Recognition of translation initiation factor IF-3 by a helical minibinder

The surface covered by this binder lies on translation initiation factor IF-3 from Rickettsiales, and takes in several strands, their adjoining loops, one side of a helix and a loop near the amino terminus. The binder has 63 residues and meets the target with two helices. All structures here are predictions, and every change in binding is a computational estimate rather than a measurement.

Target sequence: MISKNTTNIKINSDINSKEIRLLDNNGQMLGIVNIEEGLRLAQEKKLDLIEISPNASPPVCKILDFGKYKYEIRKKEHEAKKKQKTIEIKEVKLRPNIAIGDFNVKLNNTKKFINSGNKVKITLFFKGREIMHEDVGINIMKKFKDLVLDFSNIESDIKKEGKRIFIIIAPKKK

Starting binder: SEIEEYLEILAEMTKDFIEKYKKFIEFIENGGDDDEYEDLKEEVFFKGIFIIMVYKDLLEELQ

Folding the sequences together gives this model.
Amino acid sequence: MISKNTTNIKINSDINSKEIRLLDNNGQMLGIVNIEEGLRLAQEKKLDLIEISPNASPPVCKILDFGKYKYEIRKKEHEAKKKQKTIEIKEVKLRPNIAIGDFNVKLNNTKKFINSGNKVKITLFFKGREIMHEDVGINIMKKFKDLVLDFSNIESDIKKEGKRIFIIIAPKKK
Amino acid sequence: SEIEEYLEILAEMTKDFIEKYKKFIEFIENGGDDDEYEDLKEEVFFKGIFIIMVYKDLLEELQ
């Protein structure tokens, strides 16, 4: 099924010419025919009539399966976008002094990213004197880790990186 | 001859392809609308595909 809204190439009933130079699906030249004969021949073969050279006199048309090509190209583009999205790693940032309301917001955002097929890096930052209370940040991260296990797999357990600690989680395998 | 007809068809298709390709490049350089970009890209792509199809038809005629 071909959508008129997706290309400037004229197909089937979109072809305005009364006469066309026709190439069949095997590359045989059928000469100059009226548009109705070209459409009839394409329909008999369950193929499309495509205006491949619109500026010729008369326009040149070819019988081919255009809808299949267009569908397959769009399907491949859609699948490529999904793969790119699945590879992306989202980051969710925490603070050692995070309030319970903000904690729950961050947890919900993490769940949404995981449900969309993304990996998530949860990073907790220490600023200034907060690094002196590193155990508080680790405990917050452990609480977060326990809660995300309901909907994710731990890919990288708690690691330190300068003034931050992080974990990486991934969607559960099906 | 059919060979001459194929060559005339290919010449016109190539001219049209080059004109559309130039418009596509101008569109990219001017930073146009995303939907119009996709439509122009698809048009240029298929015009190239059609040239290849007719060229294959010519090669079969030359056998």

Each trial introduces mutations into the reference, the best binder so far, which is initially the starting design. Mutated residues always belong to the binder.

1. Tyr6 to Val, Glu42 to Thr and Val54 to Leu are made together. Tyr6 hydrogen-bonds to the backbone of target Gly27 and rests on Met29, Glu42 pairs with target Arg74, and Val54 grazes target Leu23 and Ile52. The combination is predicted to be strongly deleterious. No reliable binding pose emerges, so the loss of the aromatic ring at position 6 is only one possible cause.

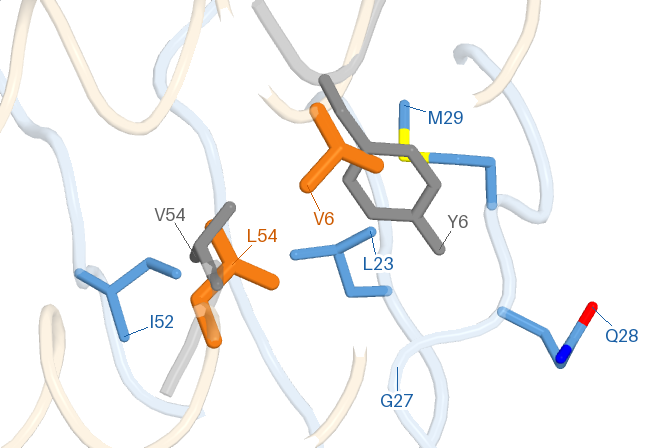
Tyr6 to Val and Val54 to Leu near target Leu23, Gly27, Met29 and Ile52, with old side chains gray, new ones orange and target residues blue. Throughout, dashed lines are the polar contacts of just the one model drawn; the text counts only contacts that most of the models share.

2. The mutations are Glu5 to Phe, Glu12 to Thr and Glu43 to Leu. On the target, Glu5 forms a salt bridge with Arg21 and touches Met29, Glu12 lies against Asn55, and Glu43 hydrogen-bonds to Asn8. Predicted binding is greatly reduced. The variant cannot be placed with confidence, perhaps because hydrophobic side chains now face polar partners.

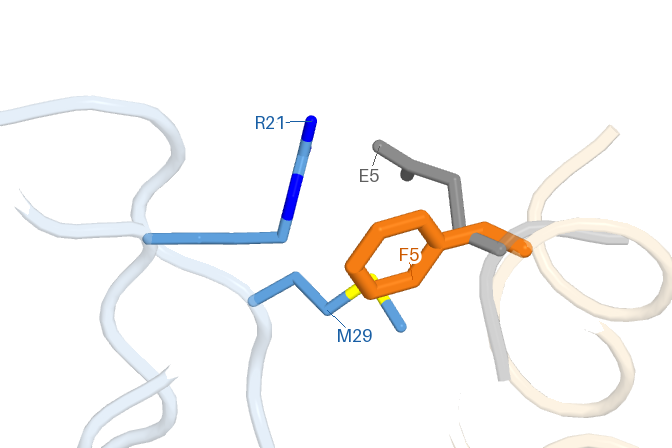
Glu5 to Phe, superimposed on the reference pose, beside target Arg21 and Met29.

3. Glu5 to Ala and Glu12 to Ser shorten the partners of target Arg21 and Asn55, while Lys56 to Pro replaces a residue without a lasting contact. The variant is expected to be a much weaker binder. Ala5 touches target Met29 and Ser12 hydrogen-bonds to target Ser53, but the binder shifts and loses contacts along the target helix. Proline, lacking a backbone amide hydrogen, may distort the binder's second helix.

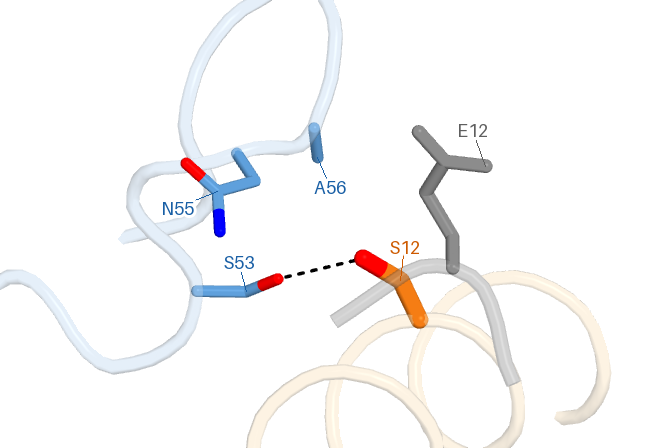
Glu12 to Ser beside target Ser53, Asn55 and Ala56.

4. Glu5 to Gly and Glu42 to Asn remove the charges facing target Arg21 and Arg74. Phe50 to His alters a ring seated among target Ile9, Ile50, Ile52 and Phe66. The set is predicted to impair binding severely. In a shifted pose, His50 hydrogen-bonds to target Tyr69 and the Ile52 backbone, keeping only Ile52 of its former neighbors. Polar bonds seem a poor substitute for packing in this hydrophobic patch.

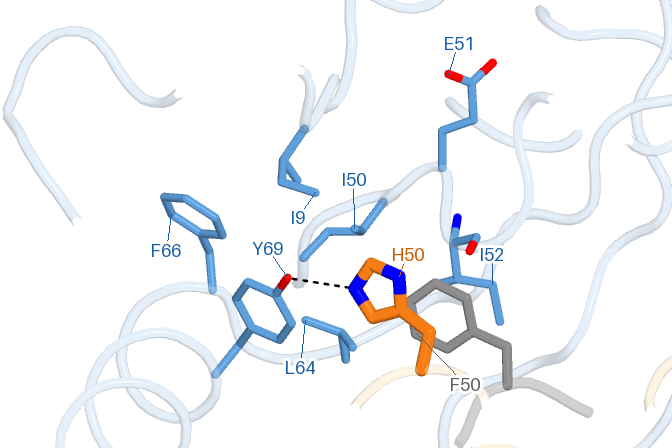
Phe50 to His among target Ile9, Ile50, Ile52, Phe66 and Tyr69.

5. This trial combines Asp16 to Gly, Glu42 to Tyr and Glu60 to Ser. Asp16 hydrogen-bonds to target Asn55, Glu42 pairs with target Arg74, and Glu60 brushes target Asn26. The result is predicted to be roughly neutral. The pose moves, Gly16 and Ser60 make no persistent contact, and Tyr42 leans on target Ile73. Either the lost polar bonds contribute little or the new packing offsets them. The reference stays the same.

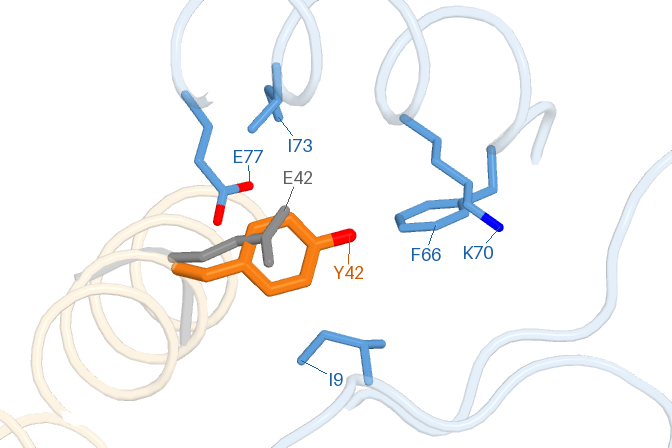
Glu42 to Tyr near target Lys70, Ile73 and Glu77, with the old binder superimposed on the new pose.

6. Asp39 to Met, Phe45 to Gln and Asp57 to Glu all fall in the second helix. Asp39 skims target Asn5 and Thr6, Phe45 rests on target Ile73, and Asp57 touches target Gly27 while pairing with Lys62. The combination is predicted to be beneficial. Met39 lies along target Thr7 and Asn8, Gln45 keeps its packing and adds a hydrogen bond to target Glu77, and Glu57 retains the aspartate's partners. Binder Ile49 also gains target Tyr69 and Ile73, although Phe50 loses target Phe66. Broader coverage of the target loop and helix probably helps. This variant becomes the reference.

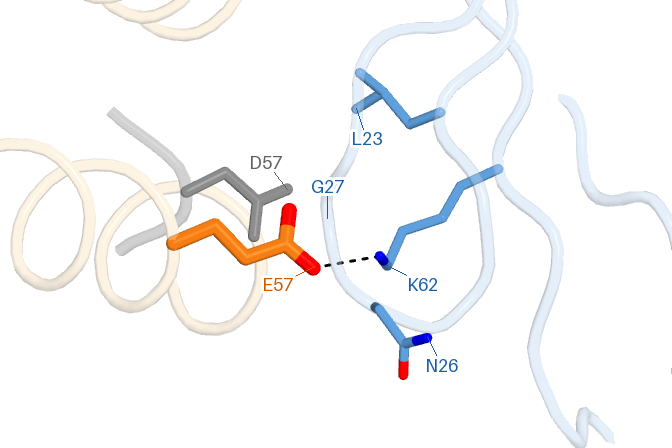
Asp57 to Glu beside target Asn26, Gly27 and Lys62.

7. The mutations are Glu12 to Asn, Lys41 to Tyr and Phe46 to Trp. Glu12 touches target Asn55 and Ala56, Lys41 pairs with target Glu77, and Phe46 sits among target Ile9, Phe66, Tyr69, Lys70 and Ile73. Predicted binding is reduced. Asn12 hydrogen-bonds to target Ser53 and Trp46 keeps the same neighbors, but Tyr41 disengages and Glu42 loses target Arg74. The missing salt bridges or the larger ring could be responsible.

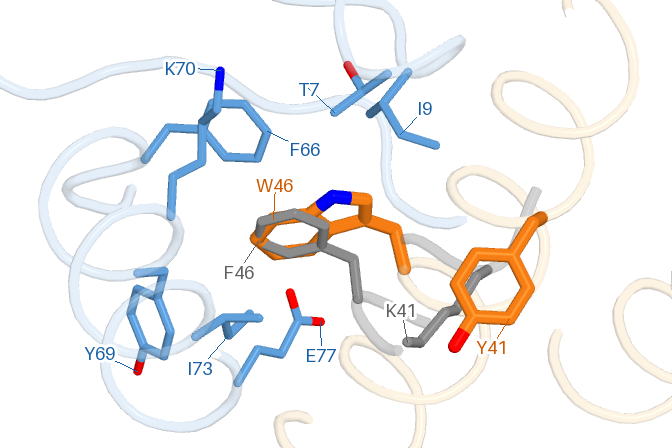
Phe46 to Trp and Lys41 to Tyr near target Ile9, Phe66, Tyr69, Ile73 and Glu77.

8. Asp16 to Lys, Lys41 to Tyr and Glu57 to Tyr replace the respective polar partners of target Asn55, Glu77 and Lys62. Together they are predicted to be highly damaging. No dependable pose is found. A plausible reason is that uncharged tyrosines cannot maintain the salt bridges at opposite ends of the second helix.

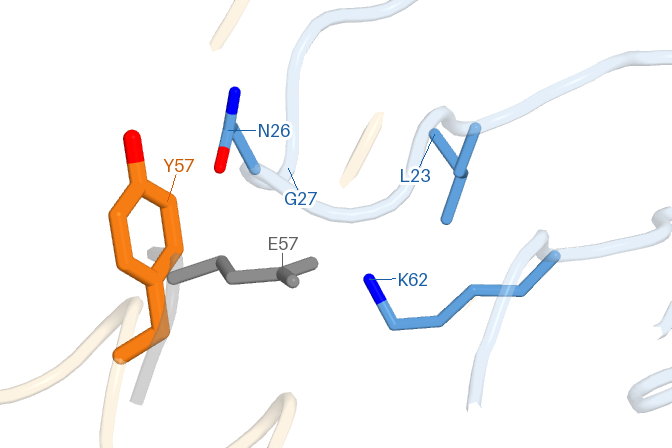
Glu57 to Tyr, superimposed on the reference pose, near target Gly27 and Lys62.

9. Asp16 to Trp, Met39 to Gln and Glu57 to His are tested together. On the target, Asp16 contacts Pro54 and Asn55, Met39 covers Thr7 and Asn8, and Glu57 engages Gly27 and Lys62. A much weaker binder is expected. Trp16 rests on target Asn55, while Gln39 and His57 hydrogen-bond to the target backbone at Thr6 and Asn26, respectively. These bonds apparently fail to replace the salt bridge and the methionine's packing.

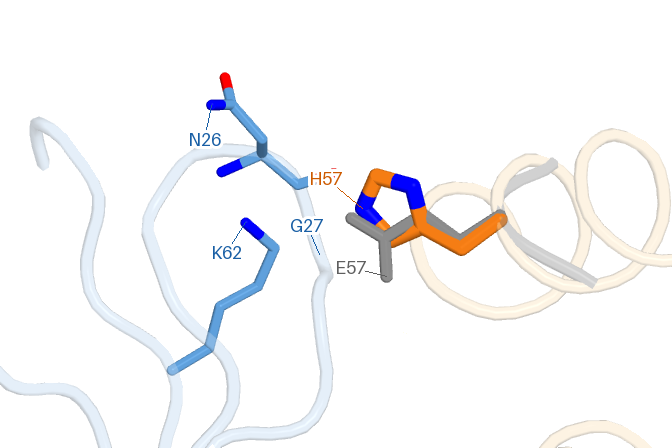
Glu57 to His beside target Asn26, Gly27 and Lys62, with the old binder superimposed on the new pose.

10. Lys41 to Ile and Glu43 to Gln alter the partners of target Glu77 and Asn8, and Met53 to Gln changes a residue lying on target Leu64 and Tyr69. Predicted binding is sharply reduced. Ile41 disengages, Gln45 also loses target Glu77, and Gln43 scarcely reaches the target. Gln53 hydrogen-bonds to target Tyr69 but leaves Leu64. Lost polar pairings and an amide at a hydrophobic site may both contribute.

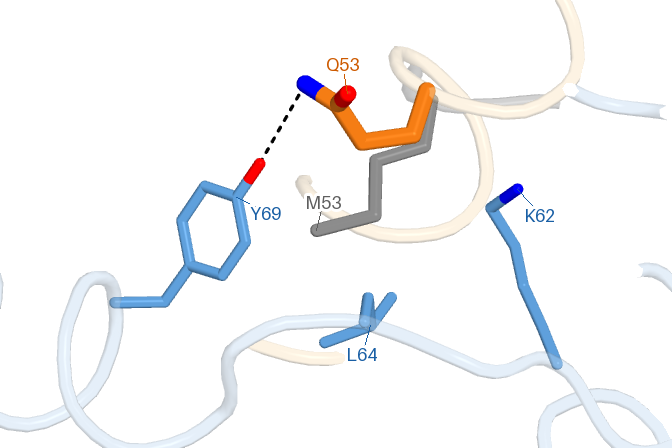
Met53 to Gln beside target Lys62, Leu64 and Tyr69.

11. The mutations are Glu12 to Asp, Glu19 to Val and Lys47 to Ser. Glu12 touches target Asn55 and Ala56, Glu19 just reaches target Asn55, and Lys47 lies against target Ile9. They are predicted to impair binding. Asp12 only grazes the target, and Val19 and Ser47 hold no contact, which suggests that the shorter side chains lack the necessary reach.

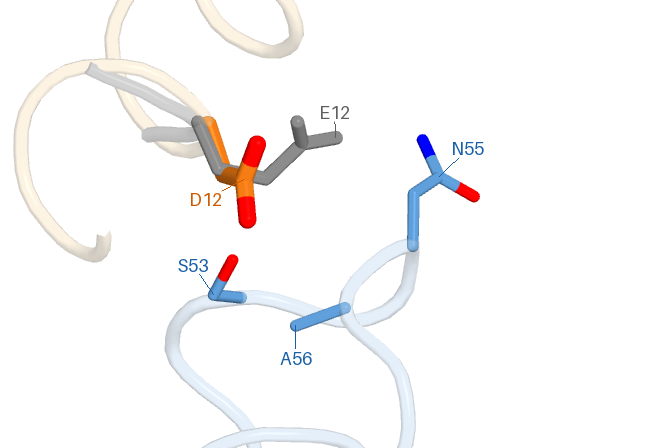
Glu12 to Asp near target Ser53, Asn55 and Ala56.

12. Glu5 to Arg, Glu42 to Lys and Glu43 to Pro replace the acids that bond to target Arg21, Arg74 and Asn8, respectively. The set is predicted to be strongly deleterious. The complex has no well-defined pose. Positive charges facing target arginines would be expected to repel, and proline could disrupt the second helix.

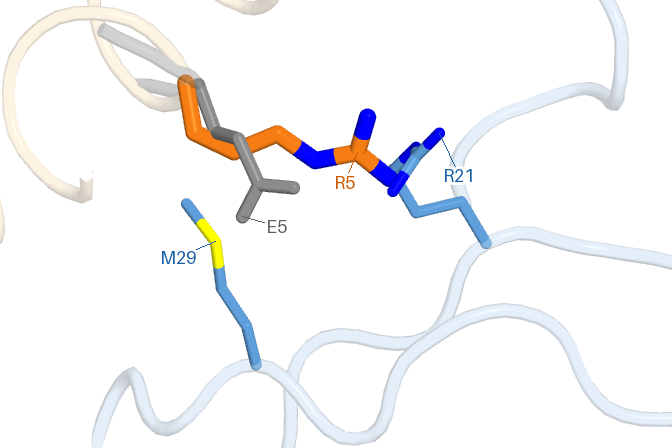
Glu5 to Arg, superimposed on the reference pose, beside target Arg21 and Met29.

13. This trial combines Tyr6 to Ala, Met39 to Val and Lys47 to Met. On the target, Tyr6 contacts Gly27 and Met29, Met39 covers Thr7 and Asn8, and Lys47 touches Ile9. The variant is expected to be a weaker binder. Ala6 hardly meets target Met29, Val39 keeps only target Thr7, and Met47 finds no stable partner. Reduced packing against the target loops is the likely cost.

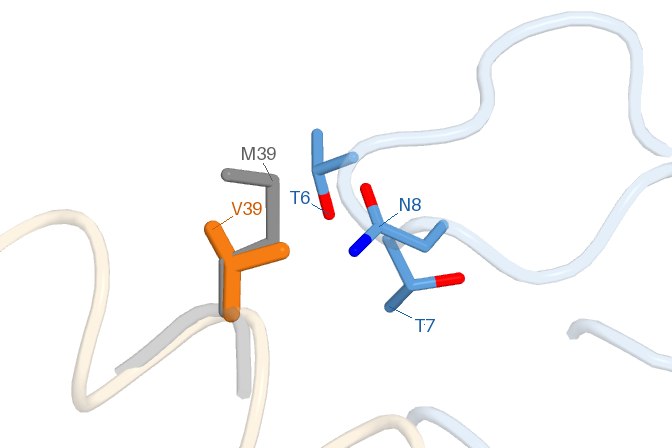
Met39 to Val beside target Thr6, Thr7 and Asn8.

14. Ile9 to Trp, Glu42 to Gln and Phe50 to Leu are made together. Binder Ile9 rests on target Val60, Glu42 pairs with target Arg74, and Phe50 contacts target Ile9, Ile50, Ile52 and Leu64. Predicted binding is greatly reduced. With no trustworthy pose the cause is uncertain, but tryptophan may crowd the strands while leucine underfills the hydrophobic patch.

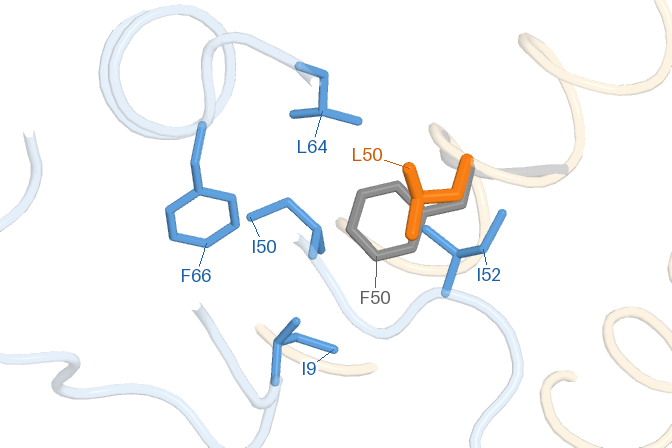
Phe50 to Leu, superimposed on the reference pose, among target Ile9, Ile50, Ile52, Leu64 and Phe66.

15. The mutations are Glu2 to Val, Phe46 to Leu and Met53 to Ile. Glu2 brushes target Met29, Phe46 lies between target Ile9 and the target helix, and Met53 covers target Leu64 and Tyr69. They are predicted to improve binding. Each new residue keeps its predecessor's partners, while Glu43 gains target Ile9 and Phe50 regains target Phe66. Compact, branched side chains may let the second helix settle more closely, though the contacts single out no one mutation. This variant becomes the reference.

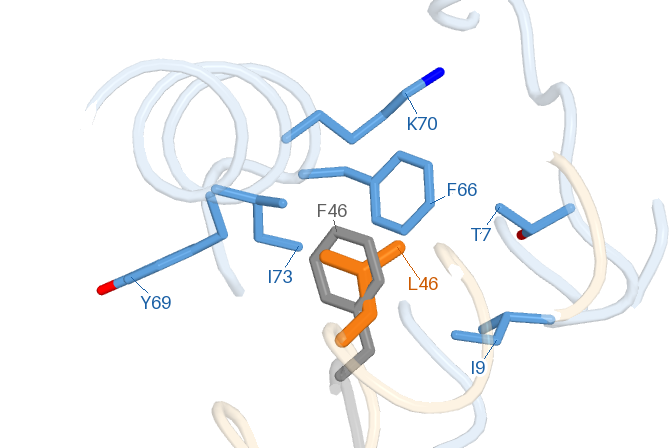
Phe46 to Leu among target Ile9, Phe66, Tyr69, Lys70 and Ile73.

16. Glu5 to Ser, Tyr6 to Trp and Lys47 to Arg alter, respectively, a salt bridge to target Arg21, a hydrogen bond to target Gly27 and a contact with target Ile9. Predicted binding is essentially unchanged. The salt bridge and hydrogen bond disappear, and Ile53 loses target Leu64, but Trp6 spreads over target Leu23, Gly27 and Met29, and Arg47 adds target Pro54. The extra packing may balance the losses. The mutations are not carried forward.

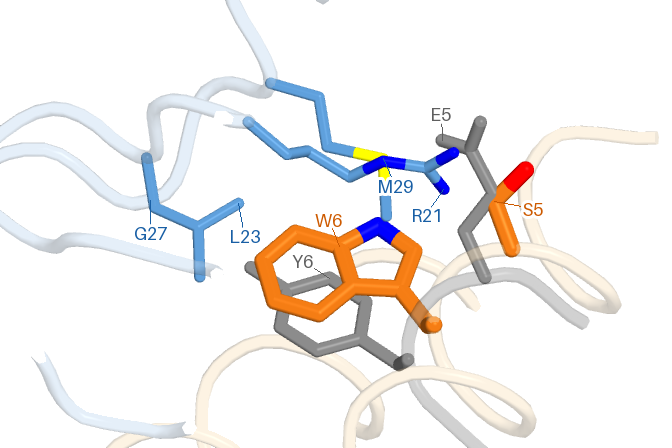
Tyr6 to Trp and Glu5 to Ser beside target Arg21, Leu23, Gly27 and Met29.

17. Tyr6 to Ile, Ile9 to Trp and Glu43 to Asp are tested together. Tyr6 contacts target Gly27 and Met29, binder Ile9 rests on target Leu23 and Val60, and Glu43 engages target Asn8 and Ile9. The set is predicted to be severely damaging. Ile6 keeps only target Met29, Trp9 extends to target Arg21 and Met29, and Asp43 bonds to the backbone of target Asn8. Elsewhere, Ile53 loses target Leu64 and Glu57 its hydrogen bond to target Gly27, so the bulky tryptophan may be wedging the surfaces apart.

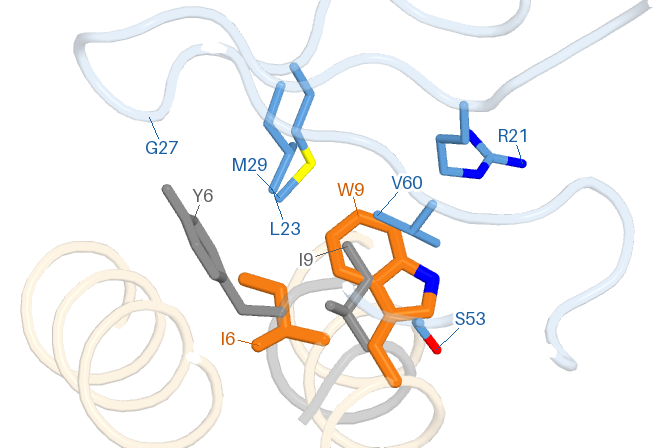
Ile9 to Trp and Tyr6 to Ile near target Arg21, Leu23, Gly27, Met29 and Val60.

The best design is the variant from trial 15, which carries Asp39 to Met, Phe45 to Gln and Asp57 to Glu from trial 6, plus Glu2 to Val, Phe46 to Leu and Met53 to Ile. Its interface is modelled with confidence, and it is expected to be a much stronger binder than the starting design.

Final binder: SVIEEYLEILAEMTKDFIEKYKKFIEFIENGGDDDEYEMLKEEVQLKGIFIIIVYKELLEELQ

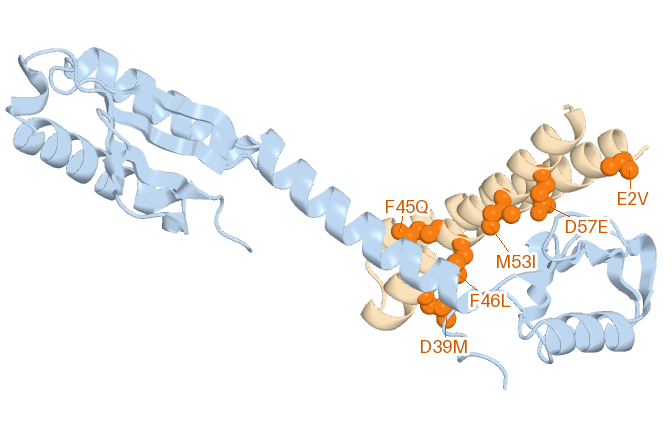
The final complex, with the target pale blue, the binder pale orange and side chains that differ from the start as orange spheres.

Because mutations always come in groups, preferences at single positions remain inferences. The predictions favor a hydrophobic center on the binder's second helix: Phe50 against target Ile9, Ile50, Ile52, Leu64 and Phe66, flanked by medium-sized aliphatic residues at 46, 49 and 53. Around it they favor complementary polar groups, with Lys41 and Gln45 facing target Glu77, Glu43 facing target Asn8, and an acid at 57 facing target Lys62. Side chains such as Met39 and Lys or Arg at 47 appear to suit the target's amino-terminal loop.

On the first helix, the predictions favor an aromatic residue at 6 over target Met29, and isoleucine rather than tryptophan at 9. The acids at binder positions 5, 16 and 42 can be replaced in some combinations. The predictions disfavor prolines in the second helix, charge reversals at the interface, smaller or polar replacements for Phe50, and loss of the charges at 41, 43 and 57.